Nanobody side chains and the recognition of GroES

The target was the co-chaperonin GroES from the Microgenomates group.

Target sequence: MKKQLNIKPLSGFALIEPEEAEEVTASGIVLPDTAKERPAQGTVLAVGAPIKHPEHEVKAEFKVGDRVLYKKWGGDEIKIGGKEYKLVKFEDVMAVIE

Starting nanobody, numbered sequentially rather than by an antibody scheme: QVQLVESGGGLVQPRGSLRLSCAASGFDFSKTVMSWYRQAPGKEREMVSTISSDGLIVNYSDSVKGRFTISRDNAKNTVYLHMNSLKPEDTAVYYCNAARRPGLPWGQGTQVTVSS

This is the structural model for those sequences.
Amino acid sequence: MKKQLNIKPLSGFALIEPEEAEEVTASGIVLPDTAKERPAQGTVLAVGAPIKHPEHEVKAEFKVGDRVLYKKWGGDEIKIGGKEYKLVKFEDVMAVIE
Amino acid sequence: QVQLVESGGGLVQPRGSLRLSCAASGFDFSKTVMSWYRQAPGKEREMVSTISSDGLIVNYSDSVKGRFTISRDNAKNTVYLHMNSLKPEDTAVYYCNAARRPGLPWGQGTQVTVSS
């Protein structure tokens, strides 16, 4: 069995499992990803510590387990076992889907 | 209809071990991030551990890291929590949750009691 990874994001980063997107329209035409630039959806796997500044701190406004919208072109991708995960900044998470 | 049924709790001595199970139905379990939470009397529910849909990426709260191990069996639609080195502070009702479904009712949970 494959060994598990315990990834702990550093300050200001969150780890997200992206949701798979439908690539085929109702008419059967496959659209390229670059032609459909829109926010991605995913589930929060881990949340890093707040970003500390001299006069304030920036905390995640979301938590582990939340389904979120995030900037698809932001952050870095981590590929594990053939599956892609995203490491994104708090500022690039735009909404919690309820 | 979505169902989450927790089991495996009980009364255990300090430094003991328990294995919790959560049987899931009514959603695509193999594409869903799963989590364990716990709630002690008079306290808010807190995250214990989370596991990615394929089981390869895990996360633990600092209070349980190194003592608890989360796993899943997608063929059986089941997520597990192996708890070792149990402490009285671990006494709580334990719940599993399907992370993509934040509005779902919580199940009844399974009681874990670590004697002091």
């Amino acid at each position: 069995m494959k060994k598990q990874l315990n990834i702990k994001p550093l300050s200001g980063f969150a780890l997200i499992e992206p949701e798979e997107a439908e690539e085929v329209t109702a008419s059967g035409i496959v659209l390229p990803d670059t032609a459909k630039e829109r926010p991605a959806q995913g589930t929060v796997l881990a949340v890093g510590a707040p970003i500390k500044h001299p006069e304030h701190e920036v905390k995640a406004e979301f938590k582990v387990g939340d389904r979120v919208l995030y900037k698809k072109w932001g952050g870095d991708e981590i590929k594990i076992g053939g599956k892609e995960y995203k490491l994104v900044k708090f500022e690039d998470v735009m909404a919690v889907i309820e | 209809q979505v169902q989450l049924v927790e089991s495996g709790g009980g009364l255990v001595q300090p430094r003991g071990s328990l294995r919790l199970s959560c049987a899931a139905s009514g959603f695509d379990f193999s594409k869903t991030v799963m989590s364990w939470y716990r709630q002690a009397p008079g306290k808010e529910r807190e995250m214990v551990s989370t596991i990615s849909s394929d089981g390869l990426i895990v996360n633990y709260s600092d209070s349980v890291k190194g003592r608890f191990t989360i796993s899943r069996d997608n063929a059986k639609n089941t997520v597990y929590l192996h708890m070792n080195s149990l402490k009285p502070e671990d006494t709580a009702v334990y719940y599993c949750n399907a992370a993509r479904r934040p509005g779902l009712p919580w199940g009844q949970g399974t009681q874990v009691t670590v004697s002091s």

All structures and binding effects described here came from computation, not measurement.

In the first step, the S52L + L56M change to the binder seemed to hurt predicted binding badly. In CDR2, S52 had rested against target L45 and Y85, while binder L56 touched target K2 and I80 and paired its backbone with target L5. The variant could not be placed reliably. Leucine may have crowded position 52, but neither replacement was tested alone.

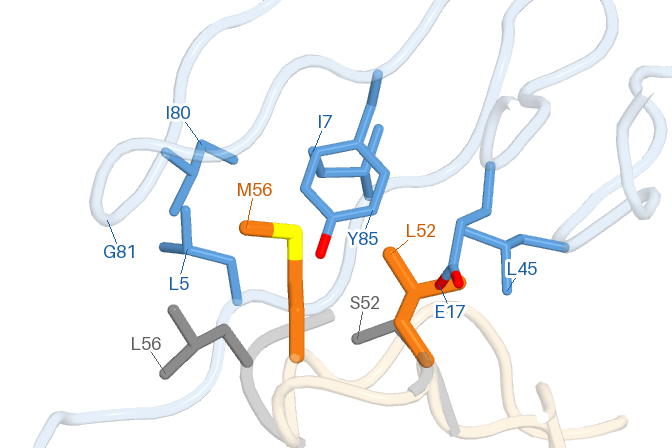
S52L + L56M overlaid on the earlier pose near target L45, I80 and Y85, with old side chains gray, new ones orange and target residues blue. The close-ups each come from a single predicted structure, whose polar contacts are dashed; the description keeps to bonds found in a majority of the models.

The binder bearing V33G + L56Q was predicted to stick to the target less well than the running best, still the starting design. V33, in CDR1, had covered target E17, T43 and L45, whereas glycine only grazed E17. Binder Q56 kept the backbone pairing and added a hydrogen bond to the backbone of target I80, so the missing valine side chain seemed the likelier cause.

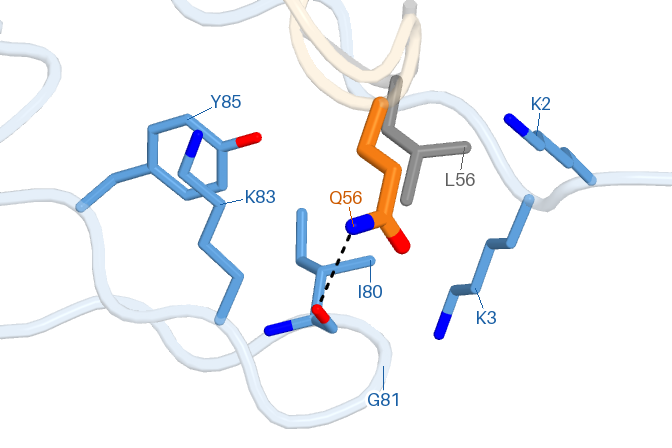
L56Q beside target K2, I80 and G81.

For this binder, S53G + G55S greatly hindered modelled binding. In CDR2, S53 had hydrogen-bonded to target E17 and K83, and the backbone of binder G55 to target Q4. No dependable arrangement emerged. Losing the hydroxyl at 53 could have mattered, as could adding a side chain at 55, since glycine permits turns that other residues resist.

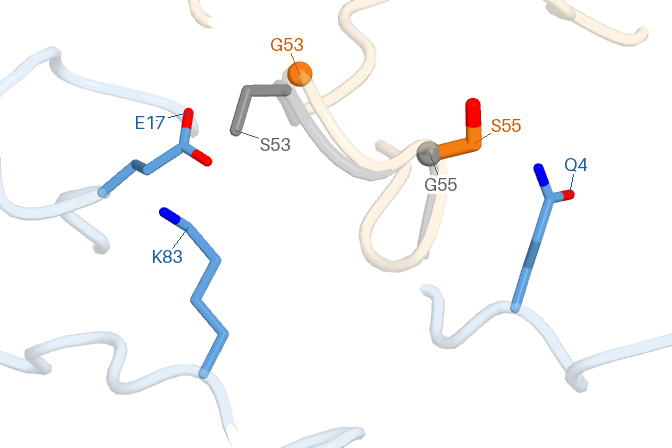
S53G + G55S with target Q4, E17 and K83.

Relative to the running best, N59S + R100A strengthened the predicted association. R100, in CDR3, had held a positive charge near target R67. Alanine removed it, lay against target T43 and R67, and formed a backbone hydrogen bond with target G65, while binder P102 reached target E98. In CDR2, position 59 exchanged contact with target A46 for a hydrogen bond to the backbone of target L45. Relief of repulsion plausibly contributed, and both replacements were carried forward.

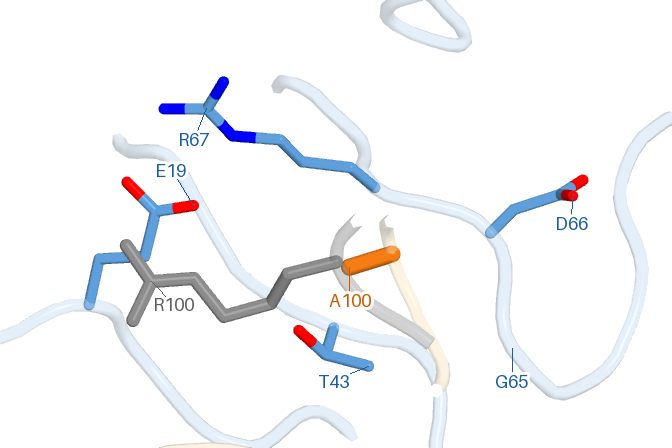
R100A beside target T43, G65 and R67.

For the binder carrying S52R + I57W, the computed association was strongly disfavored relative to the new running best. I57, in CDR2, had sat in a hydrophobic patch formed by target L5, I7, L45, I80 and Y85, with binder S52 at its edge. Both new side chains were much larger, and the lack of a credible complex suggested overfilling.

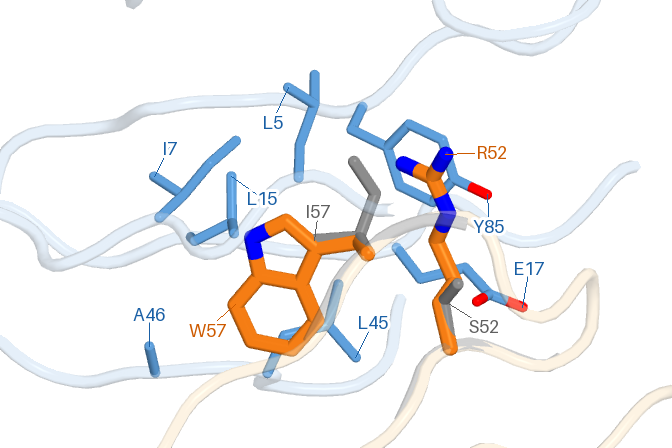
S52R + I57W overlaid on the earlier pose near target I7, L45 and Y85.

One would expect the T50F + I57W variant to bind far more weakly than the running best. T50, in CDR2, had lain against target L45 and V64, and the binding geometry again became uncertain. Aromatic rings often suit nonpolar surfaces, but here they probably lacked room.

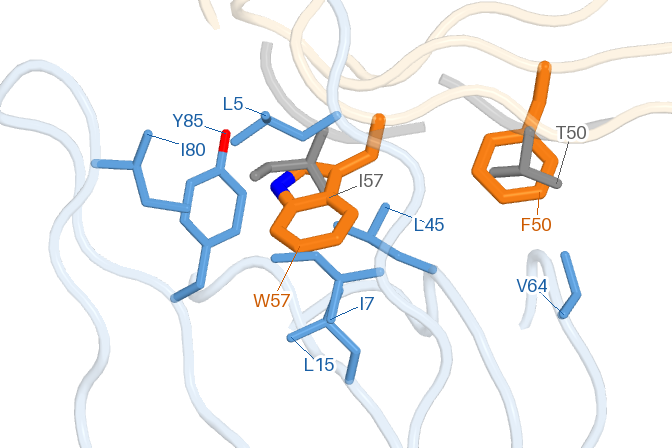
T50F + I57W among target I7, L45, V64 and Y85.

The L56T + S59T change seemed to do little to predicted binding and was not kept. Binder T56 retained the pairing with target L5 and contact with target I80, and both it and binder S52 gained hydrogen bonds to target Y85. Binder T59 preserved the bond to target L45 and touched target A46. The added hydrogen bonds brought no evident benefit, perhaps because they merely replaced bonds to water.

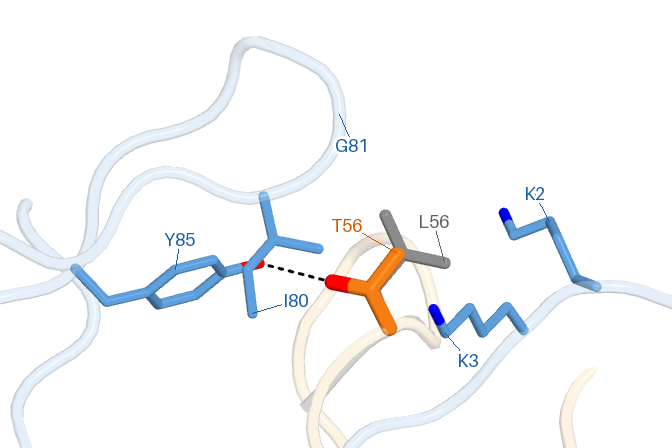
L56T beside target K2, I80 and Y85.

The binder bearing T50V + S53G was predicted to hold the target less well than the running best. Valine touched target L45 and V64 as threonine had. Glycine kept the backbone bond to target E17 but gave up the side-chain bonds to target E17 and K83, and binder S59 lost its bond to target L45. The missing hydroxyl at 53 was a plausible cause, though not an isolated one.

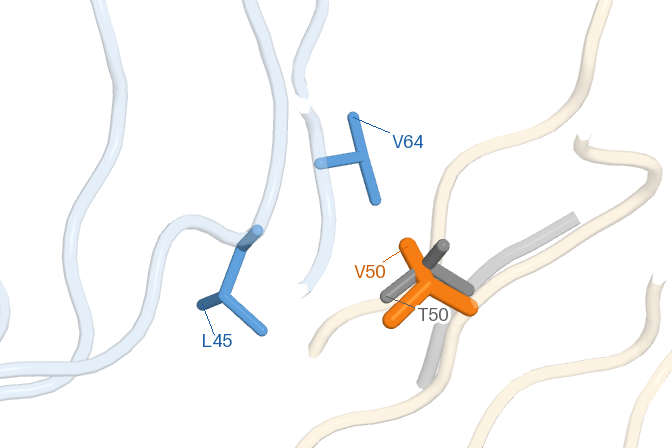
T50V with target L45 and V64.

In the prediction, V33N + G55S severely hindered binding. Asparagine put a polar amide where valine had met target E17, T43 and L45, and serine again replaced the glycine bonded to target Q4. Without a trustworthy structure, their effects could not be separated.

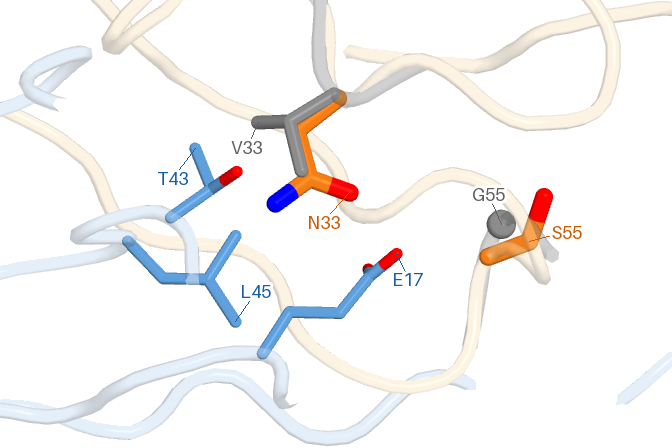
V33N + G55S overlaid on the earlier pose near target E17, T43 and L45.

Relative to the running best, V33T + A100L weakened the modelled association. Threonine, close to valine in shape, hydrogen-bonded to target E17 but lost contact with target L45. Leucine lost alanine's backbone bond to target G65 and only brushed target R67, so the larger side chain made less contact. Binder D54 also came near the like-charged target E17. Any of these shifts might have been costly.

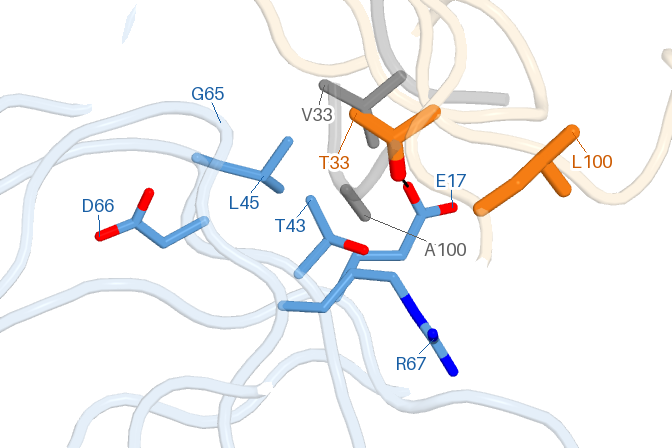
V33T + A100L with target E17, L45, G65 and R67.

For the binder carrying L56G + V58T, the predicted association was favored over the running best. Glycine gave up leucine's contacts with target K2 and I80 but stayed paired with target L5. Binder T58 kept valine's backbone bonds to target L5 and I7 and its contact with target Q4, though not with N6. Binder S52 gained a bond to target Y85, binder S59 switched from target L45 to I7, and binder I70 lost its bond to target Q4. This stretch of CDR2 appeared to rely on backbone pairing, which suits the strand-forming threonine, although the contacts did not clearly explain the gain. Both replacements were kept.

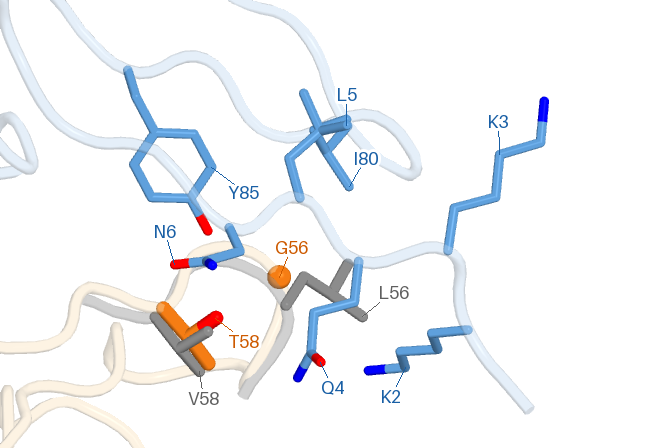
L56G + V58T alongside target Q4, L5, N6 and I80.

One would expect the I51F + G55D variant to bind much more weakly than the running best. Binder I51 had only skimmed target Q4 and L45, so phenylalanine may have disturbed the nanobody's own packing. Aspartate removed the flexible glycine next to target Q4. As with serine at 55, the variant found no reliable placement.

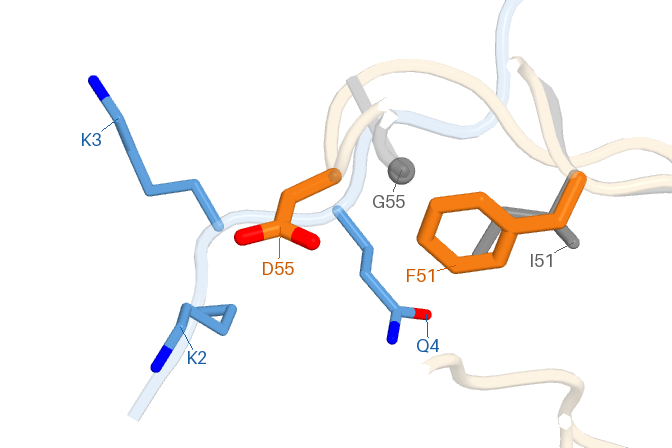
I51F + G55D near target K2, K3 and Q4.

The D54V + I57W change seemed to do great harm to predicted binding. Valine could not supply the hydrogen bond from binder D54 to target Y85, and tryptophan replaced an isoleucine nestled among target I7, L15, I80 and Y85. I57W had now left the complex unresolved with three different partners, making its bulk the main suspect.

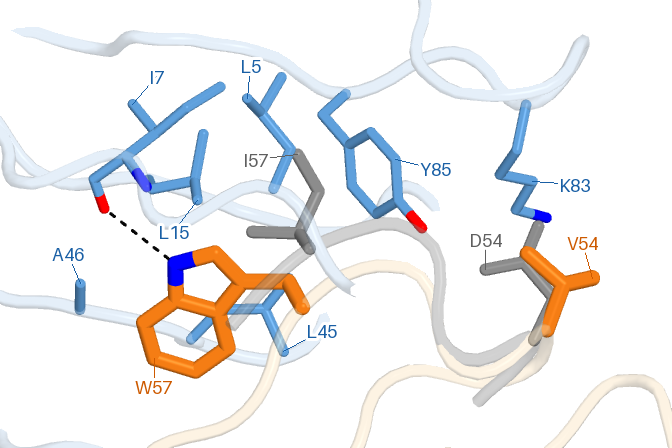
D54V + I57W among target I7, L15, K83 and Y85.

The binder bearing T50K + D54F was predicted to stick far less well than the running best. Lysine brought a long, charged side chain to a position facing the nonpolar target L45 and V64, while phenylalanine removed the aspartate beside target K83 and Y85. Burying a charge would be costly, but no convincing complex was available to support that explanation.

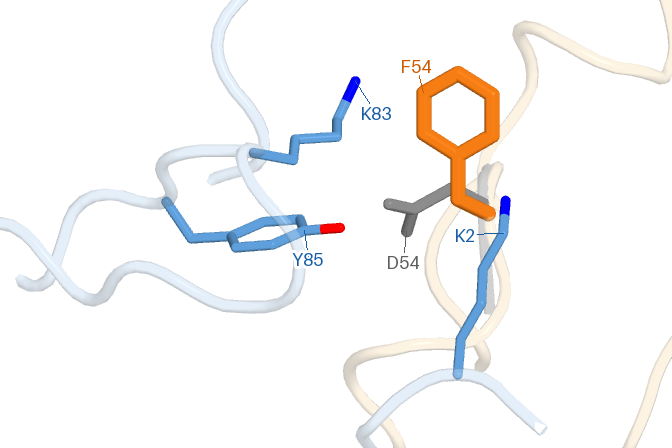
D54F overlaid on the earlier pose near target K2, K83 and Y85.

For this binder, T50A + A99G helped modelled binding. Alanine still touched target L45 but left V64, and glycine, in CDR3, loosened the contact with target G65. Meanwhile binder S59 returned from target I7 to the L45 backbone, and binder P102 gained contact with target I97. Smaller side chains may have let their neighbors settle better. The pair was carried forward.

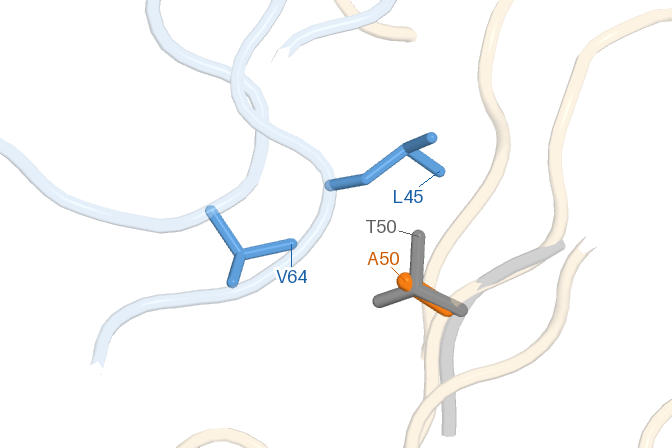
T50A with target L45 and V64.

Relative to the running best, V33S + S35T greatly weakened the computed association. Serine scarcely reached target E17, T43 and L45, and binder A50 and S52 also lost contact with that leucine. Binder T35, like the serine before it in CDR1, made only marginal contact near target V64. The loss of nonpolar cover over target L45 offered the simplest explanation.

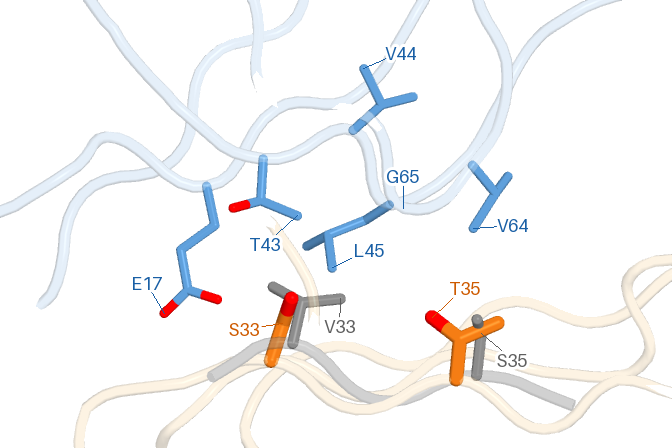
V33S + S35T near target E17, T43, L45 and V64.

For the binder carrying V33M + D54Q, the predicted association was disfavored relative to the running best. Methionine kept target T43 and L45 and reached G65, but left E17. Glutamine lost aspartate's bond to target Y85, and binder A50, S53 and P102 lost contacts with target L45, K83 and I97, respectively. Hydrophobicity alone seemed insufficient at 33, where valine's compact shape may also have counted.

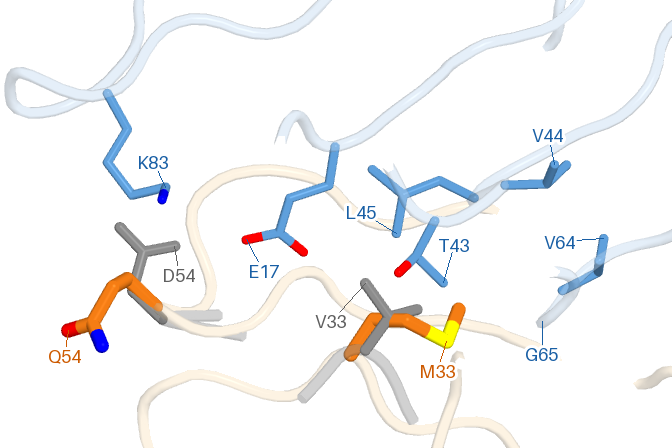
V33M + D54Q with target E17, T43, L45 and K83.

One would expect the G56L + S59N variant to bind about as tightly as the running best. Both positions reverted to their starting residues. Leucine regained target K2 and stayed paired with target L5, while asparagine touched target A46 and bonded to the backbone of target I7 instead of L45. The pair was not kept, but it hinted that V58T and R100A had mattered more than their partners in earlier steps.

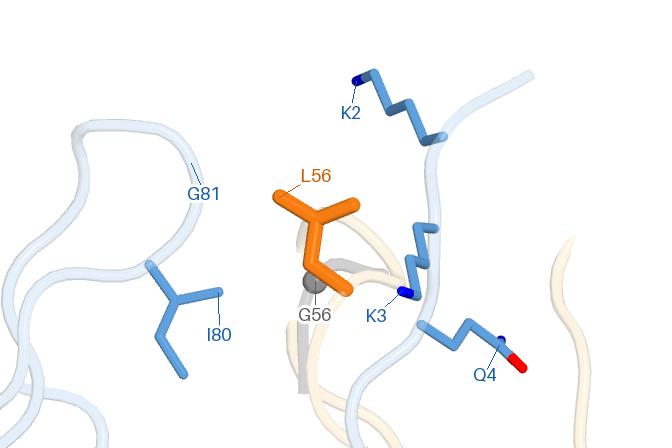
G56L beside target K2, Q4 and I80.

The D54W + G56I change seemed to leave predicted binding about the same and was not adopted. Tryptophan lost the bond to target Y85 but lay against target K83, which lost its bond to binder S53. Isoleucine kept the backbone pairing and touched target I80. New packing may have offset the lost hydrogen bonds. This tolerance at 54 suggested that the earlier setbacks involving it owed more to the accompanying replacements.

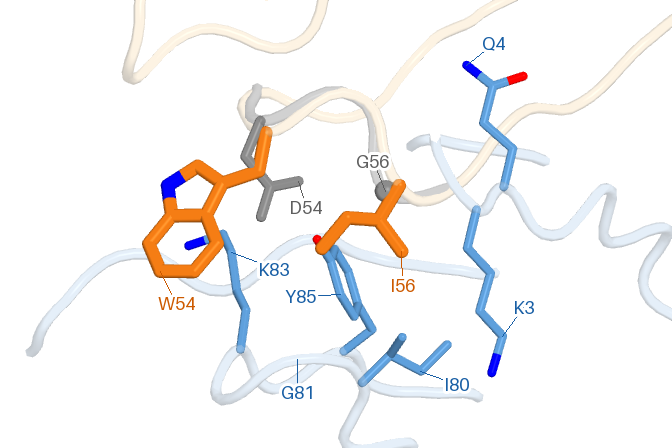
D54W + G56I near target I80, K83 and Y85.

The best design overall carried T50A + L56G + V58T + N59S + A99G + R100A. It was predicted to bind far better than the starting nanobody, and its interface was modelled with confidence.

Final sequence: QVQLVESGGGLVQPRGSLRLSCAASGFDFSKTVMSWYRQAPGKEREMVSAISSDGGITSYSDSVKGRFTISRDNAKNTVYLHMNSLKPEDTAVYYCNAGARPGLPWGQGTQVTVSS

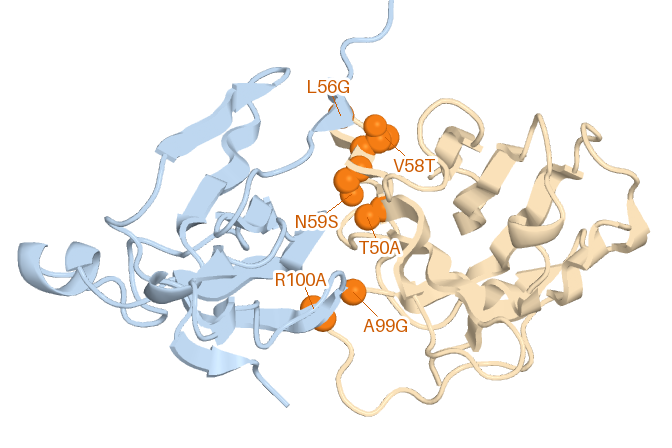
The whole final complex, with the target pale blue, the binder pale orange and the side chains that differ from the start as orange spheres.

The predictions favored a binder that covered target L45 and its hydrophobic neighbors with closely fitting side chains: valine at 33, isoleucine at 57, and small residues at 50 and 52. They also favored backbone pairing of binder 56 and 58 with target L5 and I7, with threonine at 58, glycine at 55 and a serine at 53 hydrogen-bonded to target E17. In CDR3, small residues at 99 and 100 accompanied a backbone bond to target G65 and contact between binder P102 and target I97 and E98. Framework contacts, from binder Y37 and M47 to target V64 and the salt bridge from binder D62 to target K8, persisted but were never probed.

Binder positions 54, 56 and 59 accepted some variety. The predictions argued against bulky or charged residues at 50 and 52, tryptophan at 57, a side chain at 55, glycine at 53, smaller, polar or longer substitutes for V33, and arginine or leucine at 100, opposite target R67. Because every step changed two residues, each of these single-position preferences remained an inference.